# Swapping residues in a nanobody against a Nitrosopumilus output domain

The starting design is a 125-residue nanobody (VHH) that lays its CDR3 loop across both ends of the target chain. The target is a Nitrosopumilus output domain-containing protein from Archaeoglobales, or possibly one domain of it. All structures and binding outcomes here are computed, not measured.

Target sequence: MIEYSSPRDLVITAVKNAIKKTDPTLLKILEVHLESREGKGLDMAYENPEKFVDSMRDLFGEYSGRFFELLLIQEVKELVGFKEQPNSLKEAIEILKTYVL

Starting design: DVQLVESGGGLVQPGGSLRLSCAASGRPISTLASGWFRQAPGKEREFVVAISRDGRTKDAVSLEGRFTISRDNAKNTVYLQINSLRPEDTAVYYCASEEVRGGLIVLGENKFDYWGQGTLVTVSS

The predicted pose of the binder on its target:
Amino acid sequence: MIEYSSPRDLVITAVKNAIKKTDPTLLKILEVHLESREGKGLDMAYENPEKFVDSMRDLFGEYSGRFFELLLIQEVKELVGFKEQPNSLKEAIEILKTYVL
Amino acid sequence: DVQLVESGGGLVQPGGSLRLSCAASGRPISTLASGWFRQAPGKEREFVVAISRDGRTKDAVSLEGRFTISRDNAKNTVYLQINSLRPEDTAVYYCASEEVRGGLIVLGENKFDYWGQGTLVTVSS
């Protein structure tokens, strides 16, 4: 059973899960990139999903960044259990907020 | 483990009210988050309302506040009060509960561990 203190923690878990499905060594690279460029951590995926996706495209390229975004959307969907099919991380976060108490 | 048994369904007139009960056994309901789902004929099961261990509640926005959840820990029972009944509220109503170990409760249907068999509510048209 996965325990979350907040929706923010849920989304951080989703990011880690998505990275591990592609290449776990990229997690540290992503963390360094976000810190150096934005002064932010993985929680940026929850706090500002559009900028997080932009950062992913800057770091990994357009195709890989989009692939990662799609994996992340699926991870959020699986952790929350919603049925909607959002097309962006921003939309996925908006849906997530309607599924938490 | 945990068993949930709904009761209180039946035939009601539009504009009426109904209270459903969900009797729990196996564990204190106070250790669980609980909620109600419903499935209308030909439709997917949908979230109605939930209550956390500490008594915070959330309802589906589309239901316009007509559905209220409550809990009686001494009777180990969760209730659903349905007001201003409409024909579209005709559905099988399910009680469900999930184990919660943090402050966040996730309301996706597949996150609920325990389910009742359901009770039918029919609102005449």

Numbering runs sequentially along each chain, not by an antibody scheme. In CDR3, Gly103 and Leu104 make backbone hydrogen bonds with target Tyr4, while Ile105, Leu107 and Gly108 do so with target Leu101, Tyr99 and Val80, respectively. CDR2 meets the target's C-terminal end through Ser52, Arg56 and Lys58. Framework Glu44 and CDR3 Glu109 form salt bridges with target Lys83.

Each step alters the template, meaning the best design so far, and is compared with it.

## Step 1: G103Q

Predicted affinity after G103Q stands above that of the template. The CDR3 glycine's backbone bond with target Tyr4 disappears, and glutamine only brushes Tyr4, Ser5 and Leu101. Meanwhile, binder Arg56 gains a hydrogen bond to the backbone of target Leu101, so the benefit may be indirect. G103Q is carried forward.

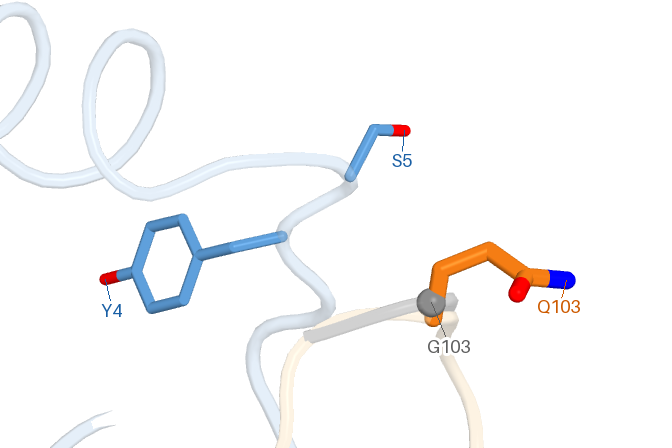
G103Q near target Tyr4 and Ser5, with the old side chain gray, the new one orange and target residues blue. Throughout, dashed lines are the polar contacts of just the one model drawn; the discussion ignores those that don't recur across predictions.

## Step 2: Q103R

With Q103R adopted, the target is expected to be held more tightly. Arg103 restores the backbone bond with target Tyr4, and binder Leu107 gains contact with target Val100, although Ile105 stops resting against Leu101. Arginine's charge finds no steady partner, so a better-seated loop is a plausible explanation. Q103R enters the template.

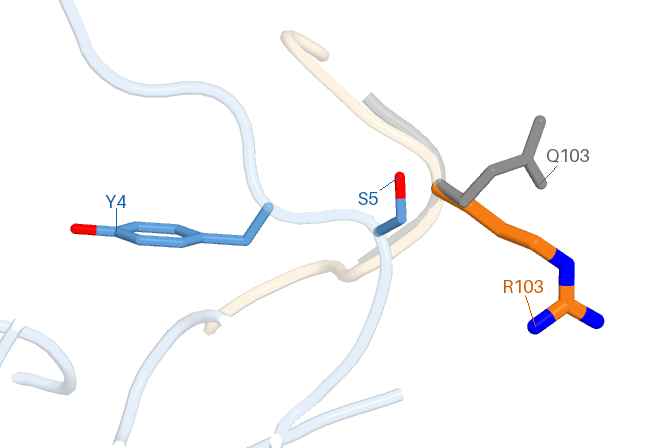
Q103R beside target Tyr4 and Ser5.

## Step 3: L104R

With L104R, the nanobody is predicted to bind far more loosely. Leu104 nestles among target Tyr4, Ser6, Pro7, Leu10 and Val100. Arginine gives up these contacts and the backbone bond with Tyr4, lying against Ser5 instead. This largely nonpolar patch probably cannot accommodate a long, charged side chain, and leucine stays.

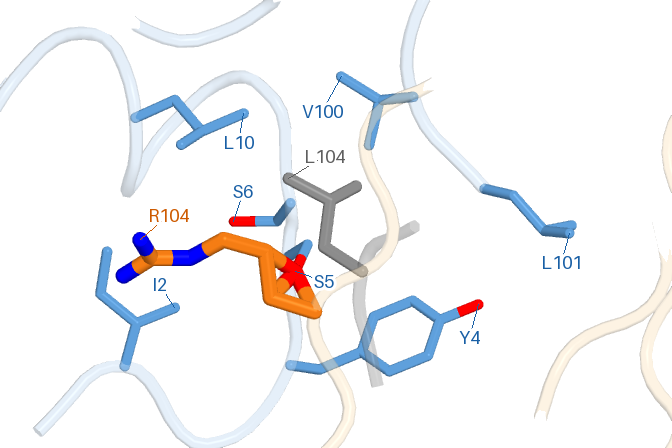
L104R with target Tyr4, Ser5, Ser6, Leu10 and Val100.

## Step 4: I105V

The modelled grip of the I105V variant neither tightens nor loosens appreciably. Both residues make the same backbone bond with target Leu101, suggesting that isoleucine's extra carbon adds little here. The template keeps Ile105.

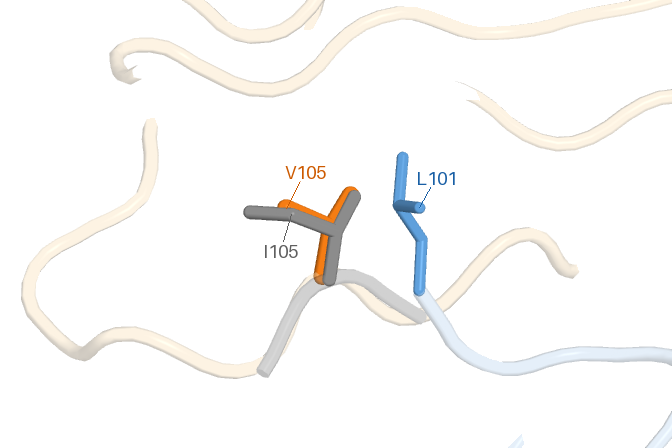
I105V next to target Leu101.

## Step 5: E98Q

E98Q has essentially no effect on predicted binding. The swap removes a negative charge from CDR3, but neither glutamate nor glutamine makes lasting contact with the target. The template is unchanged.

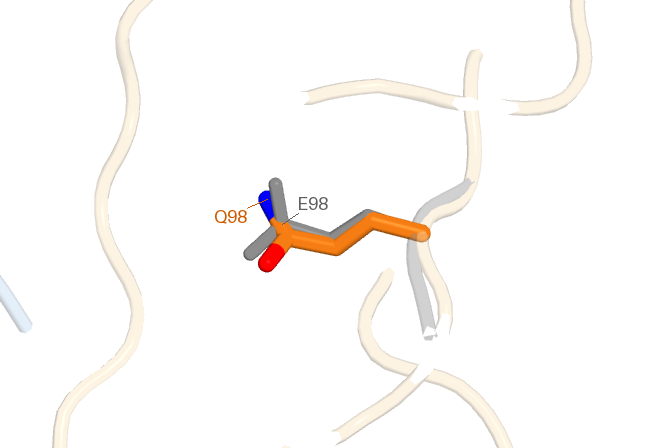
E98Q, with no target residue close enough to be drawn.

## Step 6: E98Q/R103G/V106I/G108P

The takeaway for E98Q/R103G/V106I/G108P is that computed binding deteriorates. Gln98 remains out of contact, and Gly103 keeps the backbone bond with target Tyr4. Ile106 settles against target Tyr4 and Val80, where valine only grazed the surface.

Pro108 touches target Val80, Gly81 and Tyr99 but, lacking an amide hydrogen, cannot donate a backbone bond, and the one with Val80 is lost. So is the salt bridge from binder Glu109 to Lys83. No single swap can be blamed, and the set is dropped.

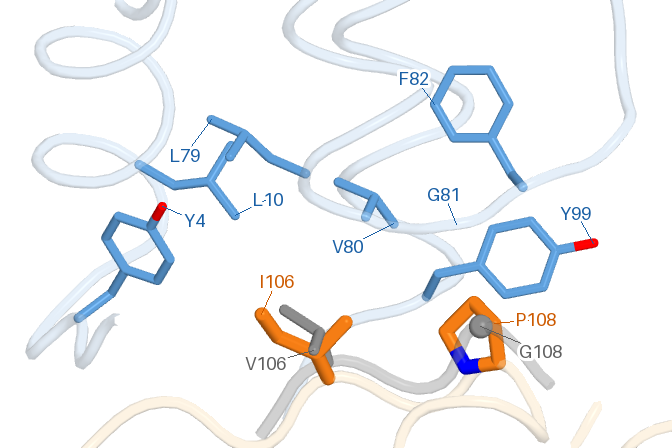
V106I and G108P among target Tyr4, Val80, Gly81 and Tyr99.

## Step 7: G108A

Predicted affinity after G108A stands about level with the template's. Alanine trades the backbone bond with target Val80 for contact with Gly81 and Tyr99. Binder Lys111 shifts its hydrogen bond from the backbone of target Glu78 to that of Leu79, while Glu109 loses its salt bridge and Leu107 its Val100 contact. Gains and losses apparently balance, and Gly108 remains.

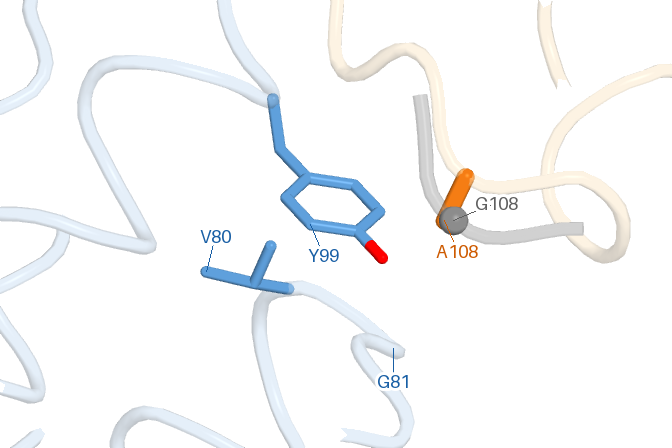
G108A beside target Val80, Gly81 and Tyr99.

## Step 8: E109L

Should E109L be adopted, the target is expected to be held more weakly. Glutamate pairs with target Lys83, whereas leucine merely skims Gly81. Step 7 lost the same salt bridge without a net cost, so the trouble may be losing it with no replacement contact. Glu109 stays.

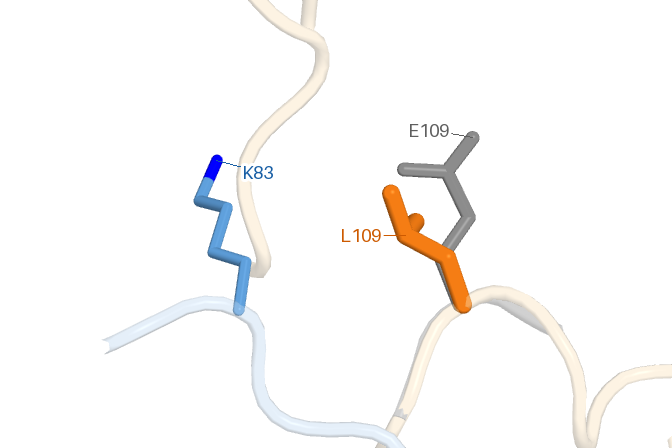
E109L near target Lys83.

## Step 9: L107N

The L107N variant is predicted to bind far more loosely. Leu107 lies against target Tyr99 and Val100 and makes a backbone bond with Tyr99. With asparagine, the complex has no reliable modelled arrangement, so new contacts cannot be read. A polar amide is probably a poor substitute for leucine's nonpolar surface, and the swap is discarded.

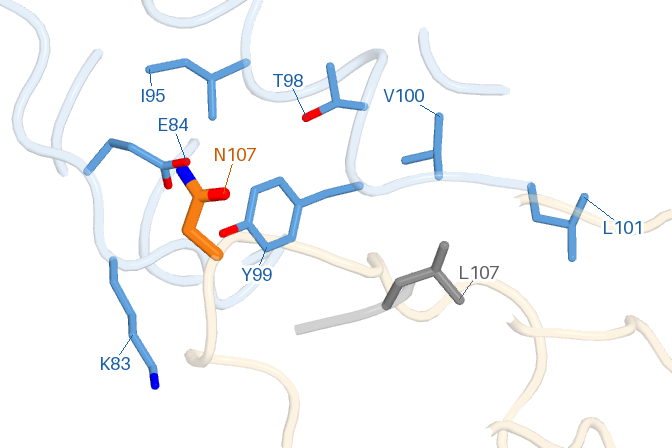
L107N laid onto the template's pose, near target Thr98, Tyr99 and Val100.

## Step 10: R56G

The modelled grip of the R56G variant loosens. In CDR2, Arg56 rests against target Leu101 and hydrogen-bonds to its backbone; glycine hardly reaches it. Leu101 ends the chain as modelled, and its terminal carboxylate would be a natural partner for arginine. The template retains Arg56.

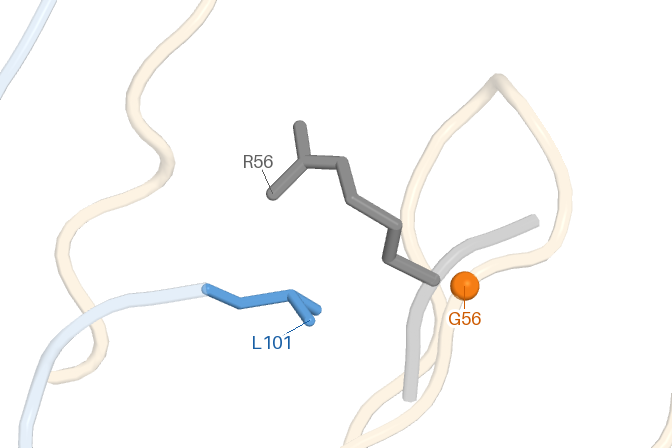
R56G beside target Leu101.

## Step 11: L107P

L107P greatly weakens predicted binding, and the variant cannot be placed on the target with confidence. Proline lacks both an amide hydrogen and leucine's reach, so it may disrupt the backbone pairing with target Tyr99 and the contact with Val100. Leu107 is kept.

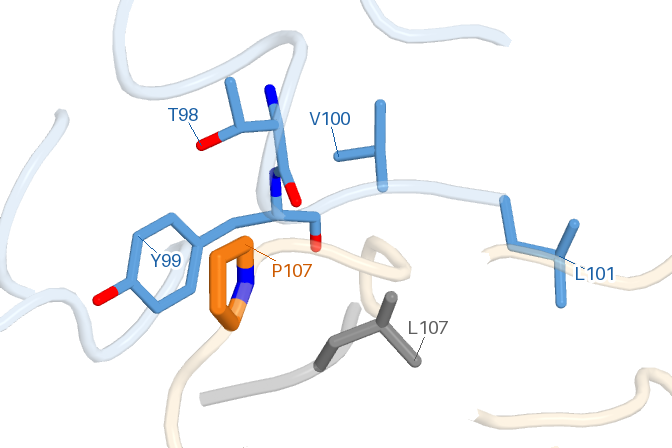
L107P laid onto the template's pose, near target Tyr99 and Val100.

## Step 12: L104Y

For L104Y, the takeaway is that computed binding deteriorates sharply. Tyrosine touches target Ser5, Ser6, Pro7 and Val100, but loses Leu10 and all of leucine's hold on Tyr4, backbone bond included. Binder Leu107 also slips off Val100. Since both ring and arginine fail here, the site seems to select for size and shape as well as nonpolar character. The swap is set aside.

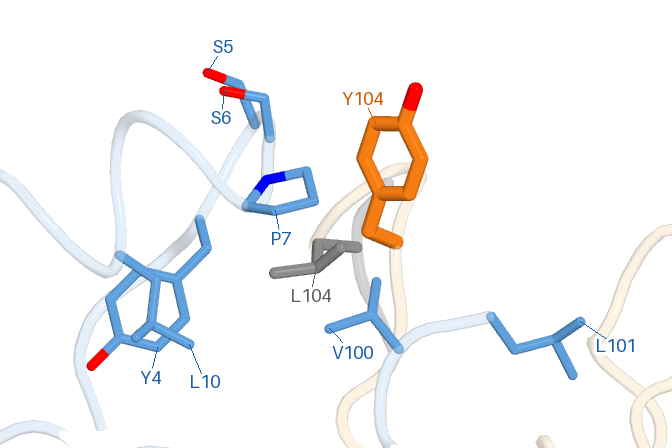
L104Y among target Tyr4, Ser5, Ser6, Pro7, Leu10 and Val100.

## Step 13: L107V

Predicted affinity after L107V falls far below the template's. Valine keeps the backbone bond and contact with target Tyr99 but no longer reaches Val100, and neighboring Gly108 loses its bond with target Val80. New contacts elsewhere do not compensate. Being nonpolar is apparently not enough: leucine's length and branching seem to matter, and it stays.

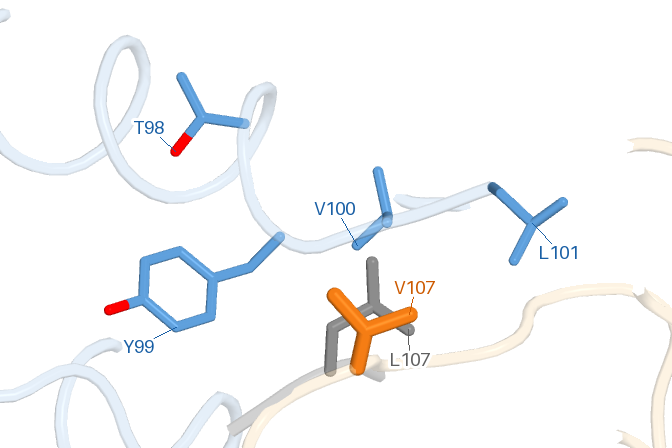
L107V beside target Tyr99 and Val100.

## Step 14: G108F

With G108F in place, the target is expected to be held much more weakly, and no dependable pose emerges. Glycine sits close enough to target Val80 to bond with its backbone. Alanine is tolerated here, but a phenyl ring probably needs more room than the site offers. The template is unchanged.

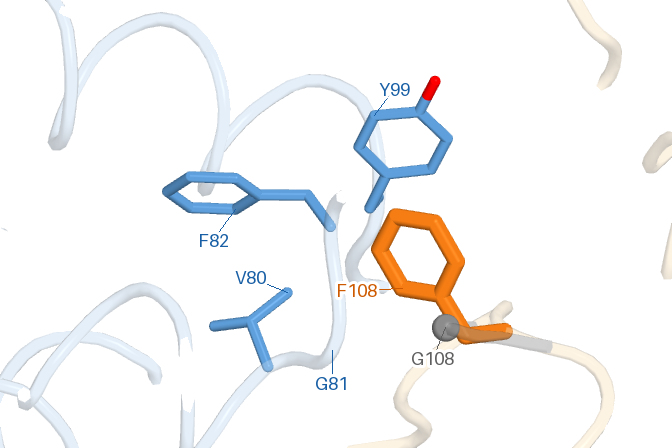
G108F with target Val80, Gly81, Phe82 and Tyr99.

## Step 15: R56V

Carrying R56V, the nanobody is predicted to bind far more loosely. Valine still touches target Leu101 but cannot supply arginine's hydrogen bond. Glycine lacks that bond too, which points to its importance, though the contacts do not explain why valine costs more. Arg56 stays.

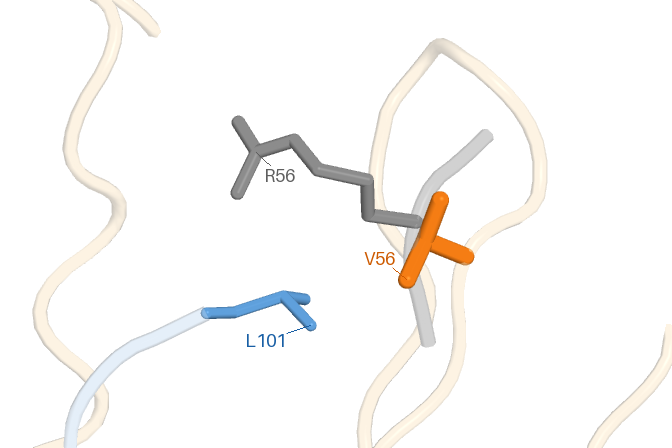
R56V next to target Leu101.

## Step 16: R103L/L104H/G108S/K111E

The modelled grip of the R103L/L104H/G108S/K111E variant loosens greatly. The original residues hydrogen-bond to target Tyr4 (Arg103 and Leu104), Val80 (Gly108) and Glu78 (Lys111), while the variant has no trustworthy pose. Losing Leu104 is a suspect, given earlier steps, as is reversing the charge at 111 near backbone oxygens. Their effects cannot be separated, and none is retained.

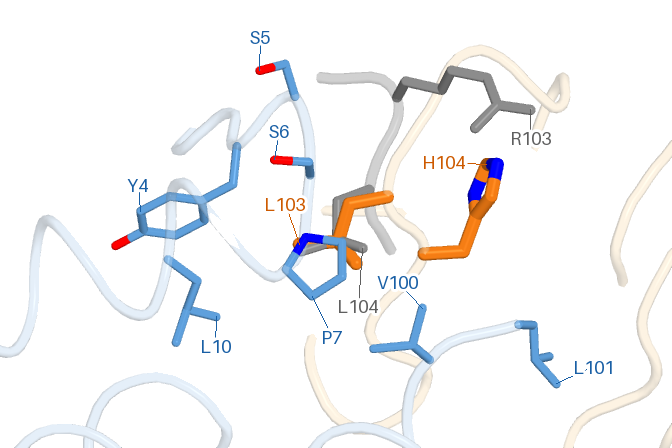
L104H and R103L near target Tyr4, Ser5, Pro7, Leu10 and Val100.

## Step 17: I105W

I105W severely weakens predicted binding and leaves the nanobody's placement uncertain. Isoleucine and valine both support the backbone bond with target Leu101. Tryptophan's bulk may prevent that close approach, or these smaller, beta-branched residues may better suit an extended backbone. The swap is rejected.

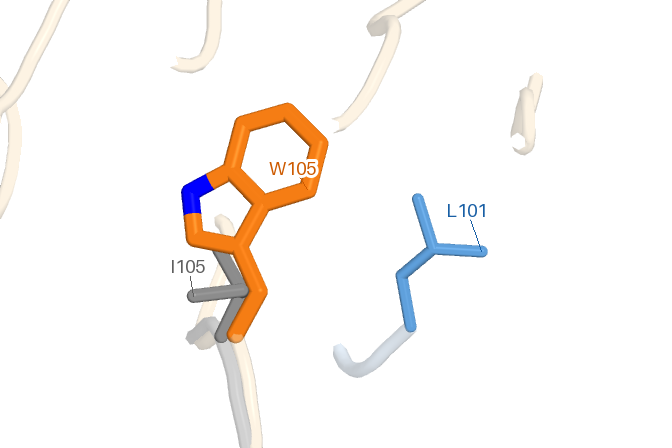
I105W beside target Leu101.

## Step 18: E98Q/I105V/V106L/G108A

The takeaway for E98Q/I105V/V106L/G108A is that computed binding improves. Gln98 makes no steady contact, and Val105 preserves the backbone bond with target Leu101. Leu106 lies against target Leu10, which Val106 only grazed and binder Leu104 now releases. Ala108 repeats its earlier trade, gaining target Gly81 and Tyr99 while the Val80 bond and Glu109 salt bridge go and Lys111 shifts to Leu79.

The other swaps were each neutral alone, making V106L a tempting explanation. It is never tested by itself, however, so the gain belongs to the combination, which becomes the template.

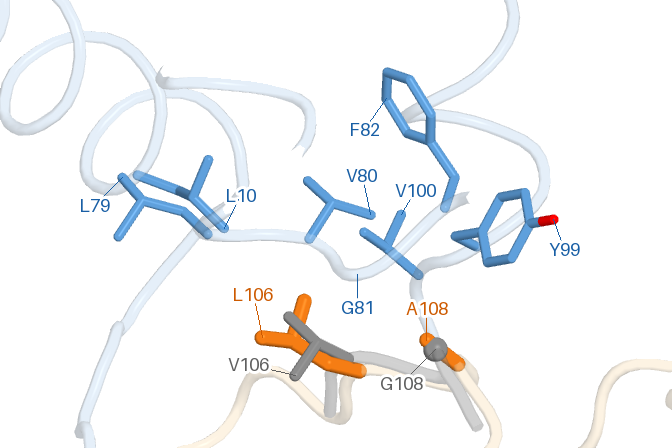
V106L and G108A among target Leu10, Val80, Gly81 and Tyr99.

## Step 19: L106I

Predicted affinity after L106I stands about level with the template's. Isoleucine exchanges leucine's contact with target Leu10 for contacts with Tyr4 and Val80. This nonpolar patch seems to accept either shape, so touching Leu10 is not essential. Leu106 is retained.

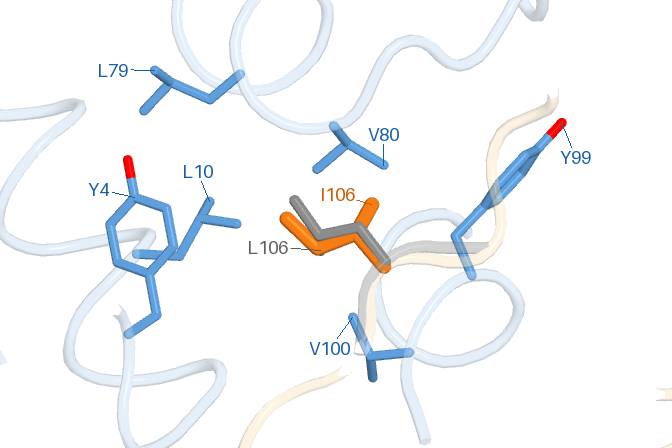
L106I among target Tyr4, Leu10 and Val80.

## The resulting design

The best design overall comes from step 18 and differs from the start by E98Q/G103R/I105V/V106L/G108A. It is predicted to bind far better than the starting nanobody, with a confidently modelled interface.

Final sequence: DVQLVESGGGLVQPGGSLRLSCAASGRPISTLASGWFRQAPGKEREFVVAISRDGRTKDAVSLEGRFTISRDNAKNTVYLQINSLRPEDTAVYYCASQEVRGRLVLLAENKFDYWGQGTLVTVSS

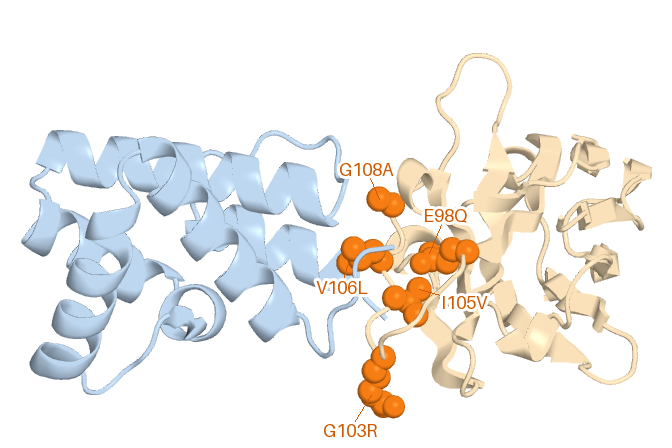
The whole final complex, with the target pale blue, the binder pale orange and side chains that differ from the start as orange spheres.

## What this target wants from a binder

The predictions favor a CDR3 whose backbone pairs with target Tyr4, Leu101 and Tyr99 through binder positions 104, 105 and 107. Leucine is preferred at 104, against target Tyr4, Ser6, Pro7 and Val100, and at 107, against Tyr99 and Val100. Every replacement tried at either position brings a large predicted loss.

Nearby, the models favor valine or isoleucine at 105, leucine or isoleucine at 106, and glycine or alanine at 108. Large aromatic rings are best avoided at 104, 105 and 108. Arginine does best at 103, although the contacts do not clearly show why.

Around this core, the predictions favor Arg56 bonding to the backbone of target Leu101, and glutamate over leucine at 109. Binder Lys58 and Lys111 also bond to target backbone, and Glu44 pairs with target Lys83, but their individual contributions remain untested.